# Designing a minibinder against a Mycobacteriaceae monooxygenase

Target monooxygenase: MSEPIVFINVFELAADKVDAFLAGWRKRAEFMAAQPGFVSFRIHRAVVPGARFQLVNVATWESIEALTTATGDDRFQAMIRDAAAEFDAIAYPAVYEVALEV

Starting binder: GEEEAARQLQELLHIYFNPGRSPGSVEEQRARRIELIRRLHVHYAEQRARRAANGEDPAAAAR

Predicted starting complex, target first:
């Protein structure tokens, strides 16, 4: 038994690349949704056209081990490398736990 | 300890999602990720064991 964790990945990329990035991201997200310990995800698009951070993914995983195992899968990593070759994006990933909830 | 594990997790996630902005070849990055995963999984497994033994895990301590 382990507490669920929240994984947040913030993406810095050009606004005109967002649609293409999301198309590729769908395949990566479908892979992740099939992995052990996956709970949920929601990717959010910035509403301000000039935003520095155009996309934010918020996911829940059953454990850090589940997250790191799924993300380290060679199939997923190959998809990430394909995306890196196509887009000039910077990711800011981190793990969180709920500190306060009302 | 916990500070080192936090730095290692931060490094692992960075390599995972920014391979083009991380040092090393594809092979070197893969080797680094495998090493970091191994260390982190041991760390968190040991942490869970300590918390369960001390009654700090609410699920394990539930009556």
């Amino acid at each position: 038994m382990s507490e669920p964790i929240v994984f947040i990945n913030v993406f810095e990329l050009a606004a005109d690349k967002v649609d293409a990035f999301l198309a590729g991201w769908r395949k990566r997200a479908e892979f992740m949704a099939a992995q052990p310990g996956f709970v949920s995800f929601r990717i959010h698009r910035a509403v301000v056209p000039g935003a520095r951070f155009q996309l934010v993914n918020v996911a829940t995983w059953e454990s850090i081990e589940a997250l790191t195992t799924a993300t380290g899968d060679d199939r997923f990593q190959a998809m990430i490398r394909d995306a890196a070759a196509e887009f000039d994006a910077i990711a800011y990933p981190a793990v969180y736990e709920v500190a306060l909830e009302v | 300890g916990e500070e080192e594990a936090a730095r290692q997790l931060q490094e692992l996630l960075h390599i995972y999602f920014n391979p083009g902005r991380s040092p090393g070849s594809v092979e070197e990055q893969r080797a680094r990720r495998i090493e970091l995963i191994r260390r982190l999984h041991v760390h968190y497994a040991e942490q869970r064991a300590r918390r369960a033994a001390n009654g700090e895990d609410p699920a394990a301590a539930a009556r």

All structures and binding outcomes described here are computed rather than measured.

## 1. Ala49Glu

Ala49Glu leaves predicted binding essentially unchanged. Neither side chain at this position in the binder's second helix makes lasting contact with the target, so the added charge has no evident partner. The starting design remains the running best.

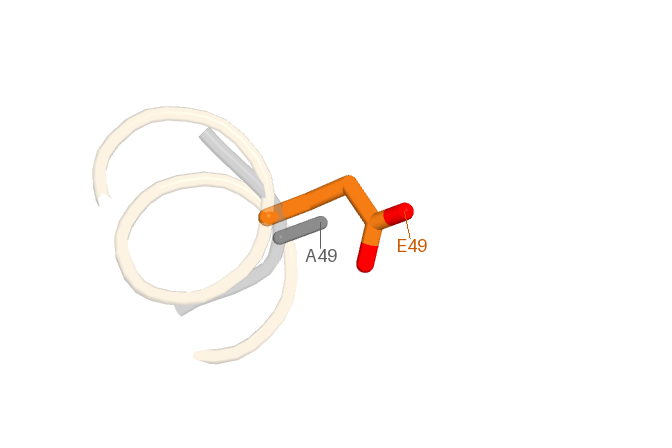
Ala49Glu, with the old side chain in gray and the new in orange; target residues, blue in these close-ups, are too distant to appear. Throughout, dashed lines are the polar contacts of just the one model drawn; the text goes by what most predictions agree on, which may be fewer bonds.

## 2. Arg33His + Tyr44Phe + Ala45Tyr + Ala60Pro

With Arg33His + Tyr44Phe + Ala45Tyr + Ala60Pro, computed binding drops sharply. In the second helix, Arg33 rests against the target's Gln77, whereas the shorter histidine finds no partner. Phe44 preserves the contact with target Ile64, while Tyr45 and Pro60 do not engage the target. The binder's Tyr16 also loses its hydrogen bonds to the backbone of target Thr68 and Gly72. No single mutation can be blamed, and none is kept.

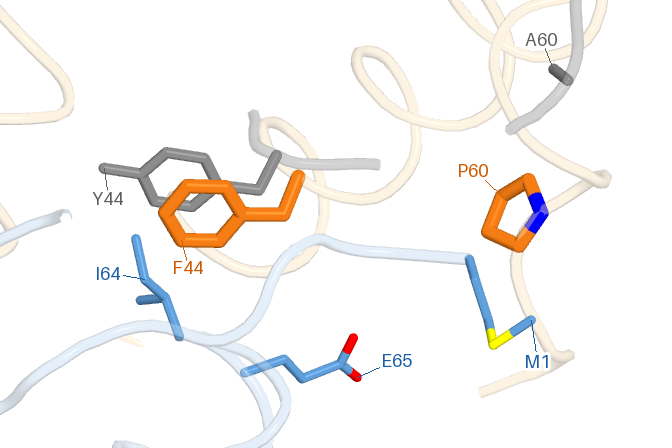
Tyr44Phe and Ala60Pro, shown with target Met1, Ile64 and Glu65.

## 3. Arg21Met

Arg21Met is predicted to bind more weakly than the running best. From the loop between the first two helices, Arg21 forms a salt bridge with target Asp88 and lies against Ile90. Methionine is long but uncharged, and only grazes Ile90. The missing charge pair probably explains the decline, and arginine stays.

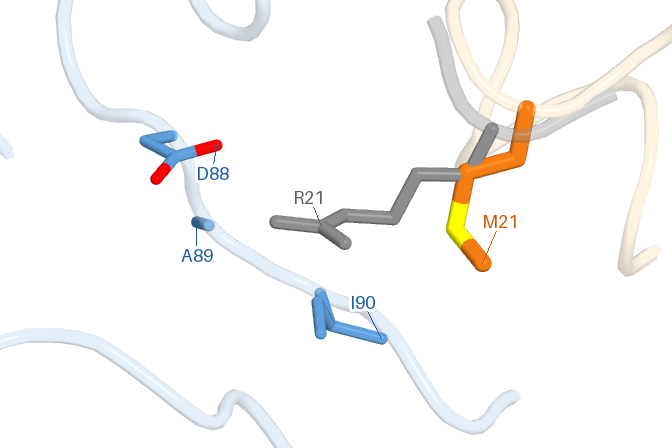
Arg21Met beside target Asp88, Ala89 and Ile90.

## 4. Arg30Tyr

Arg30Tyr scores above the starting design and becomes the running best. The mutation gives up a salt bridge from the second helix to target Asp74, which tyrosine merely brushes. Elsewhere, binder Arg33 gains a hydrogen bond to the target's Gly72 backbone and binder Ile37 settles against Thr68, although Tyr16's bond to Gly72 and contacts with target Arg81 disappear. The benefit may come from this reseating of the helix, since tyrosine itself contributes little contact.

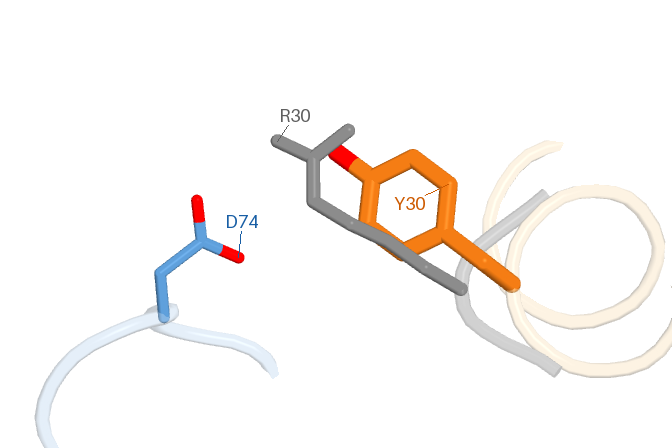
Arg30Tyr near target Asp74.

## 5. Asn18Leu

Asn18Leu is predicted to bind far more weakly and is set aside. Asn18, in the binder's loop, hydrogen-bonds to the backbone of Ala91 on a target strand. Leucine touches Ile90 and Ala91, but its side chain cannot make that bond, and the salt bridge from binder Arg21 to Asp88 also vanishes. Asparagine appears to anchor the loop in a way that hydrophobic contact cannot replace.

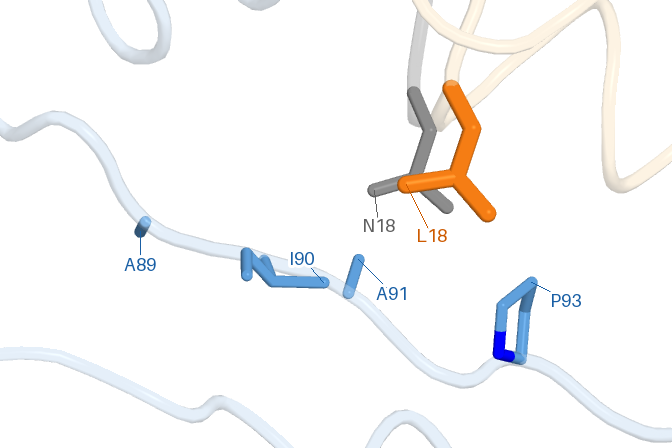
Asn18Leu with target Ala89, Ile90, Ala91 and Pro93.

## 6. His14Met + Phe17Ile + Glu56Gly + Pro58Asp

His14Met + Phe17Ile + Glu56Gly + Pro58Asp scores far below the running best, which stands. Phe17, in the first helix, fills a largely hydrophobic pocket formed by target Phe7, Thr71, Phe76, Ile80 and Pro93. The smaller, branched isoleucine reaches only Pro93. Met14 improves contact with that proline, and positions 56 and 58 stay clear of the target. The underfilled pocket is the likeliest cause, though it is not tested separately.

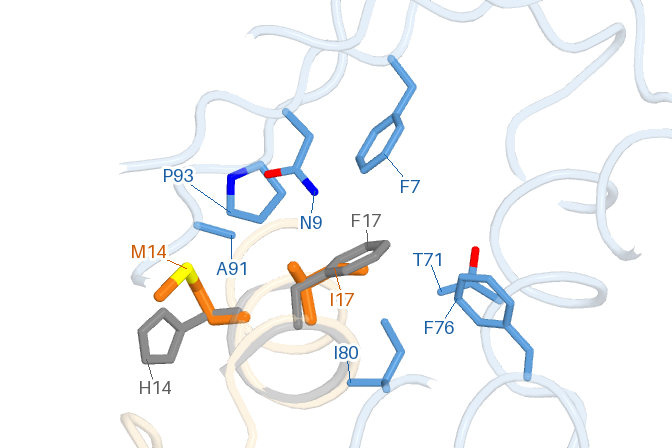
Phe17Ile and His14Met among target Phe7, Asn9, Thr71, Phe76, Ile80, Ala91 and Pro93.

## 7. Arg33His

Arg33His, now made alone, sends computed binding steeply down. In the running best, Arg33 bonds to the backbone of target Gly72 and leans on Gln77. The variant cannot be placed reliably on the target, so its contacts are unknown. Histidine presumably lacks the necessary reach, which may also have contributed to the result for variant 2. Arg33 is retained.

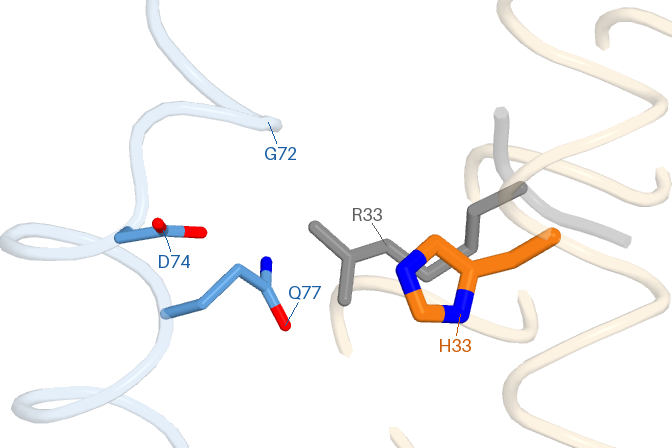
Arg33His with target Gly72, Asp74 and Gln77.

## 8. Leu9Asp

Leu9Asp scores far below the running best and is discarded. Leu9, in the first helix, nestles against target Ile64 and Val95, while the aspartate variant has no dependable binding position. A carboxylate between these nonpolar side chains would shed water without gaining a partner, a plausible reason for the loss.

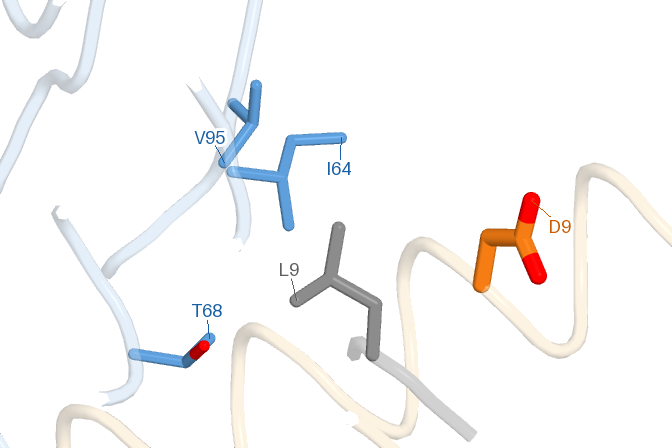
Leu9Asp, overlaid on the earlier design's pose, with target Ile64, Thr68 and Val95.

## 9. Leu13Thr + Tyr16Thr + His41Met + Arg48Tyr

Computed binding falls heavily with Leu13Thr + Tyr16Thr + His41Met + Arg48Tyr. In the first helix, Thr13 keeps leucine's contacts with target Phe7 and Pro93 but loses Ala94, and Thr16 gains Phe76 but no longer reaches Thr68 or Gly72. In the second, Met41 cannot reproduce histidine's hydrogen bond to target Thr68, and Tyr48 gives up the salt bridge to Glu65. These losses cannot be weighed individually, and the whole set is dropped.

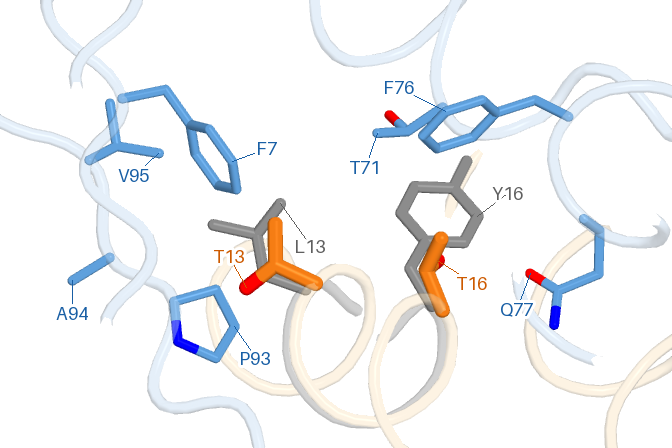
Tyr16Thr and Leu13Thr with target Phe7, Thr71, Phe76, Gln77, Pro93, Ala94 and Val95.

## 10. Tyr44Ile

Tyr44Ile is predicted to bind more weakly, so tyrosine stays. Both side chains lie against target Ile64 and Glu65, and the contacts therefore do not explain the difference. A broad ring may cover this surface better, or the β-branched isoleucine may suit the second helix less well.

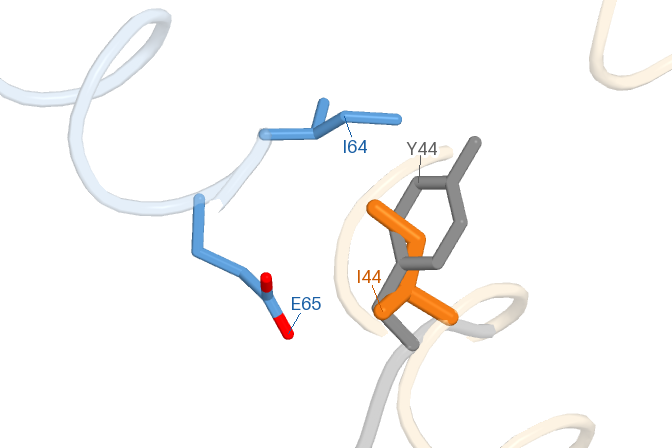
Tyr44Ile against target Ile64 and Glu65.

## 11. Leu12Thr

Leu12Thr lowers computed binding considerably and is not adopted. Leu12 extends from the first helix to target Thr68, which the shorter threonine fails to reach. Binder Tyr16 also loses its hold on Thr68, and Leu13 parts from target Ala94. Leucine thus seems to help position its neighbours as well as supply its own contact.

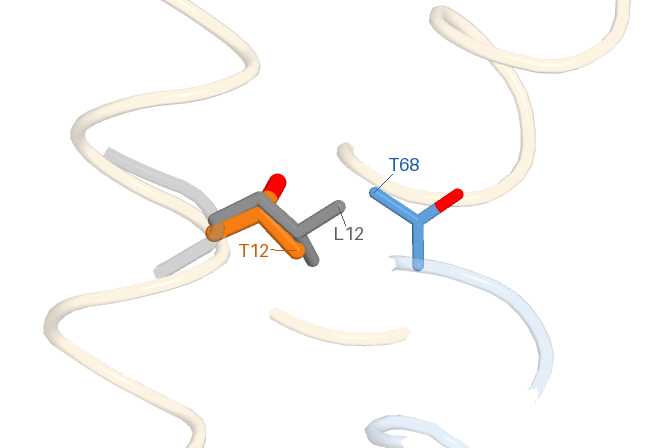
Leu12Thr near target Thr68.

## 12. Tyr16Met

Tyr16Met is predicted to bind more tightly and takes over as the running best. Methionine gives up tyrosine's contacts with target Thr68 and Gly72, including the hydrogen bond to Thr68. It keeps the Thr71 contact and the backbone hydrogen bond to Gln77, and now also fits against Gln77. Binder Arg33 gains a salt bridge to Asp74, despite sitting near the like-charged target Arg81, and binder Pro19 regains contact with that arginine. A long, flexible side chain may let these surfaces settle together better than a rigid ring does.

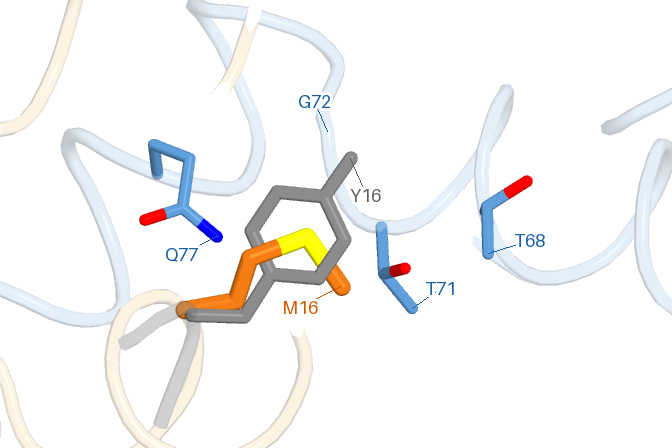
Tyr16Met among target Thr68, Thr71, Gly72 and Gln77.

## 13. Glu2Asp

Glu2Asp scores about level with the running best and is not carried forward. It shortens an acidic side chain at the start of the first helix, where neither version holds a contact with the target.

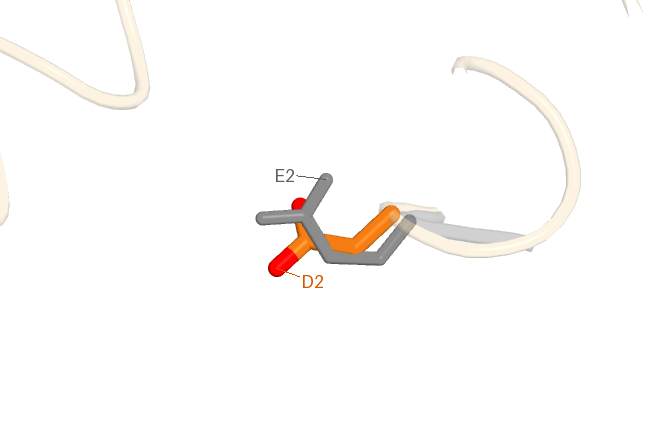
Glu2Asp, with no target residue near enough to be shown.

## 14. Arg21Lys

With Arg21Lys, computed binding hardly moves, and the running best keeps arginine. Lysine preserves both the salt bridge to target Asp88 and the contact with Ile90. Set beside the methionine of variant 3, this suggests that the position needs a positive charge on a long side chain, from either residue.

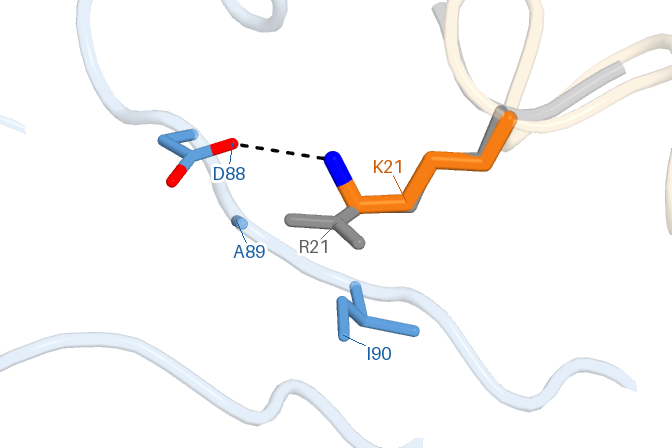
Arg21Lys beside target Asp88, Ala89 and Ile90.

## 15. Leu9Met + Phe17Glu + Arg21Thr + Ile37Phe

Leu9Met + Phe17Glu + Arg21Thr + Ile37Phe is predicted to bind much more weakly and is abandoned. No trustworthy arrangement of the complex emerges. Glu17 would bring a charge to the hydrophobic pocket, and Thr21 could not form the salt bridge with target Asp88. Met9 alters the side chain facing target Ile64 and Val95, while Phe37 adds bulk near Thr68 and Gly72. The first two effects fit earlier results, but their shares remain unknown.

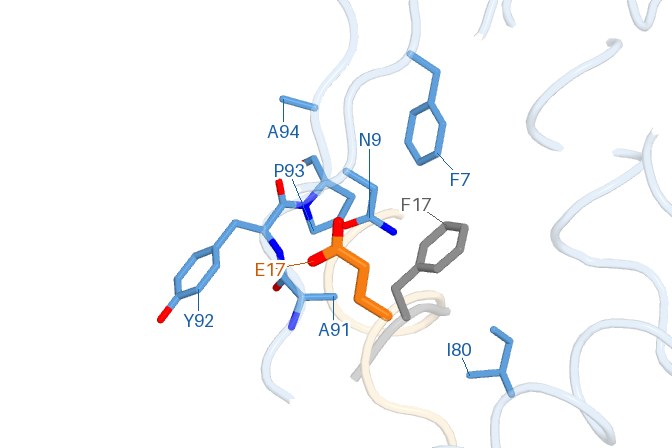
Phe17Glu, overlaid on the earlier design's pose, with target Phe7, Asn9, Ile80, Ala91, Tyr92, Pro93 and Ala94.

## 16. Glu2Asp + Ser25Thr + Tyr30Arg + Arg48Lys

Computed binding goes up with Glu2Asp + Ser25Thr + Tyr30Arg + Arg48Lys, and this variant becomes the running best. Arg30 restores the salt bridge to target Asp74. Lys48 gives up the bridge to Glu65 and only skims target Ser2, and binder Leu13 loses contact with Phe7. Positions 2 and 25 stay off the interface, and Glu2Asp alone was neutral. The restored bridge is a plausible contributor but is not isolated. Since removing it helped in variant 4, its value may depend on surrounding residues such as Met16.

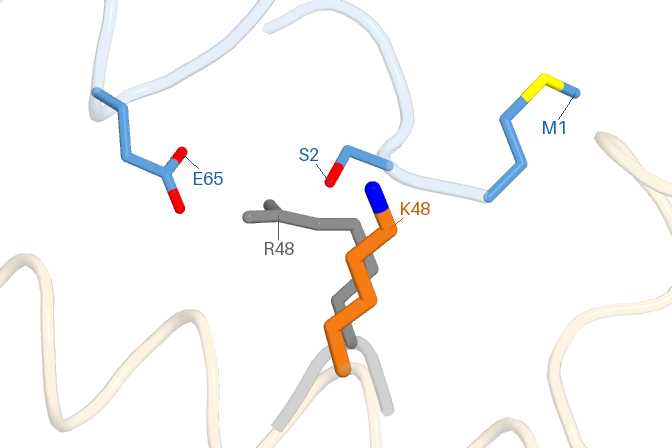
Arg48Lys with target Met1, Ser2 and Glu65.

## What the predictions favor

Variant 16 is the best design overall. It carries Glu2Asp + Tyr16Met + Ser25Thr + Arg48Lys relative to the start, is predicted to bind far more tightly, and has a confidently modelled interface.

Final binder: GDEEAARQLQELLHIMFNPGRSPGTVEEQRARRIELIRRLHVHYAEQKARRAANGEDPAAAAR

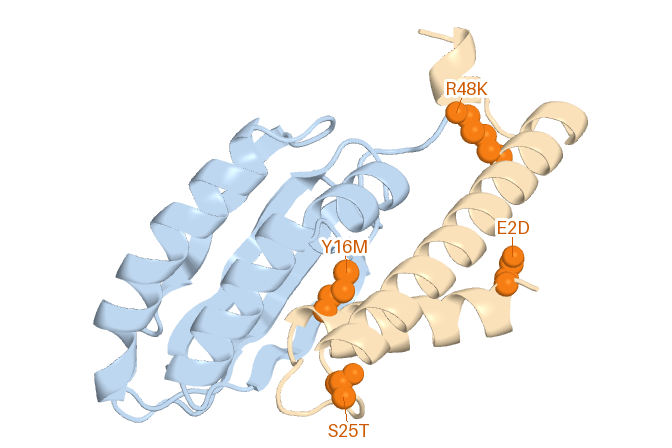
The final complex, with the target pale blue, the binder pale orange and side chains that differ from the start as orange spheres.

The predictions favor a hydrophobic face on the binder's first helix: Leu9 against target Ile64 and Val95, Leu12 against Thr68, Leu13 against Pro93 and Ala94, and the large ring of Phe17 in the pocket lined by Phe7, Phe76 and Ile80. At position 16, flexible methionine is preferred to tyrosine.

Around this core, they favor specific polar partners. The binder's loop calls for Asn18 at the target's Ala91 backbone and arginine or lysine at position 21 for Asp88. The second helix needs the reach of Arg33 toward target Gly72, Asp74 and Gln77, and does better with tyrosine than isoleucine at position 44. His41 keeps its bond to target Thr68 but is never tested alone. The preference at position 30 appears to depend on context, and the bridge from position 48 to Glu65 seems dispensable.

The changes to avoid are those that shorten or charge the hydrophobic core, replace Asn18 or Arg21 with nonpolar residues, or shorten Arg33. Single mutations away from the interface, at positions 2 and 49, offer no predicted gain.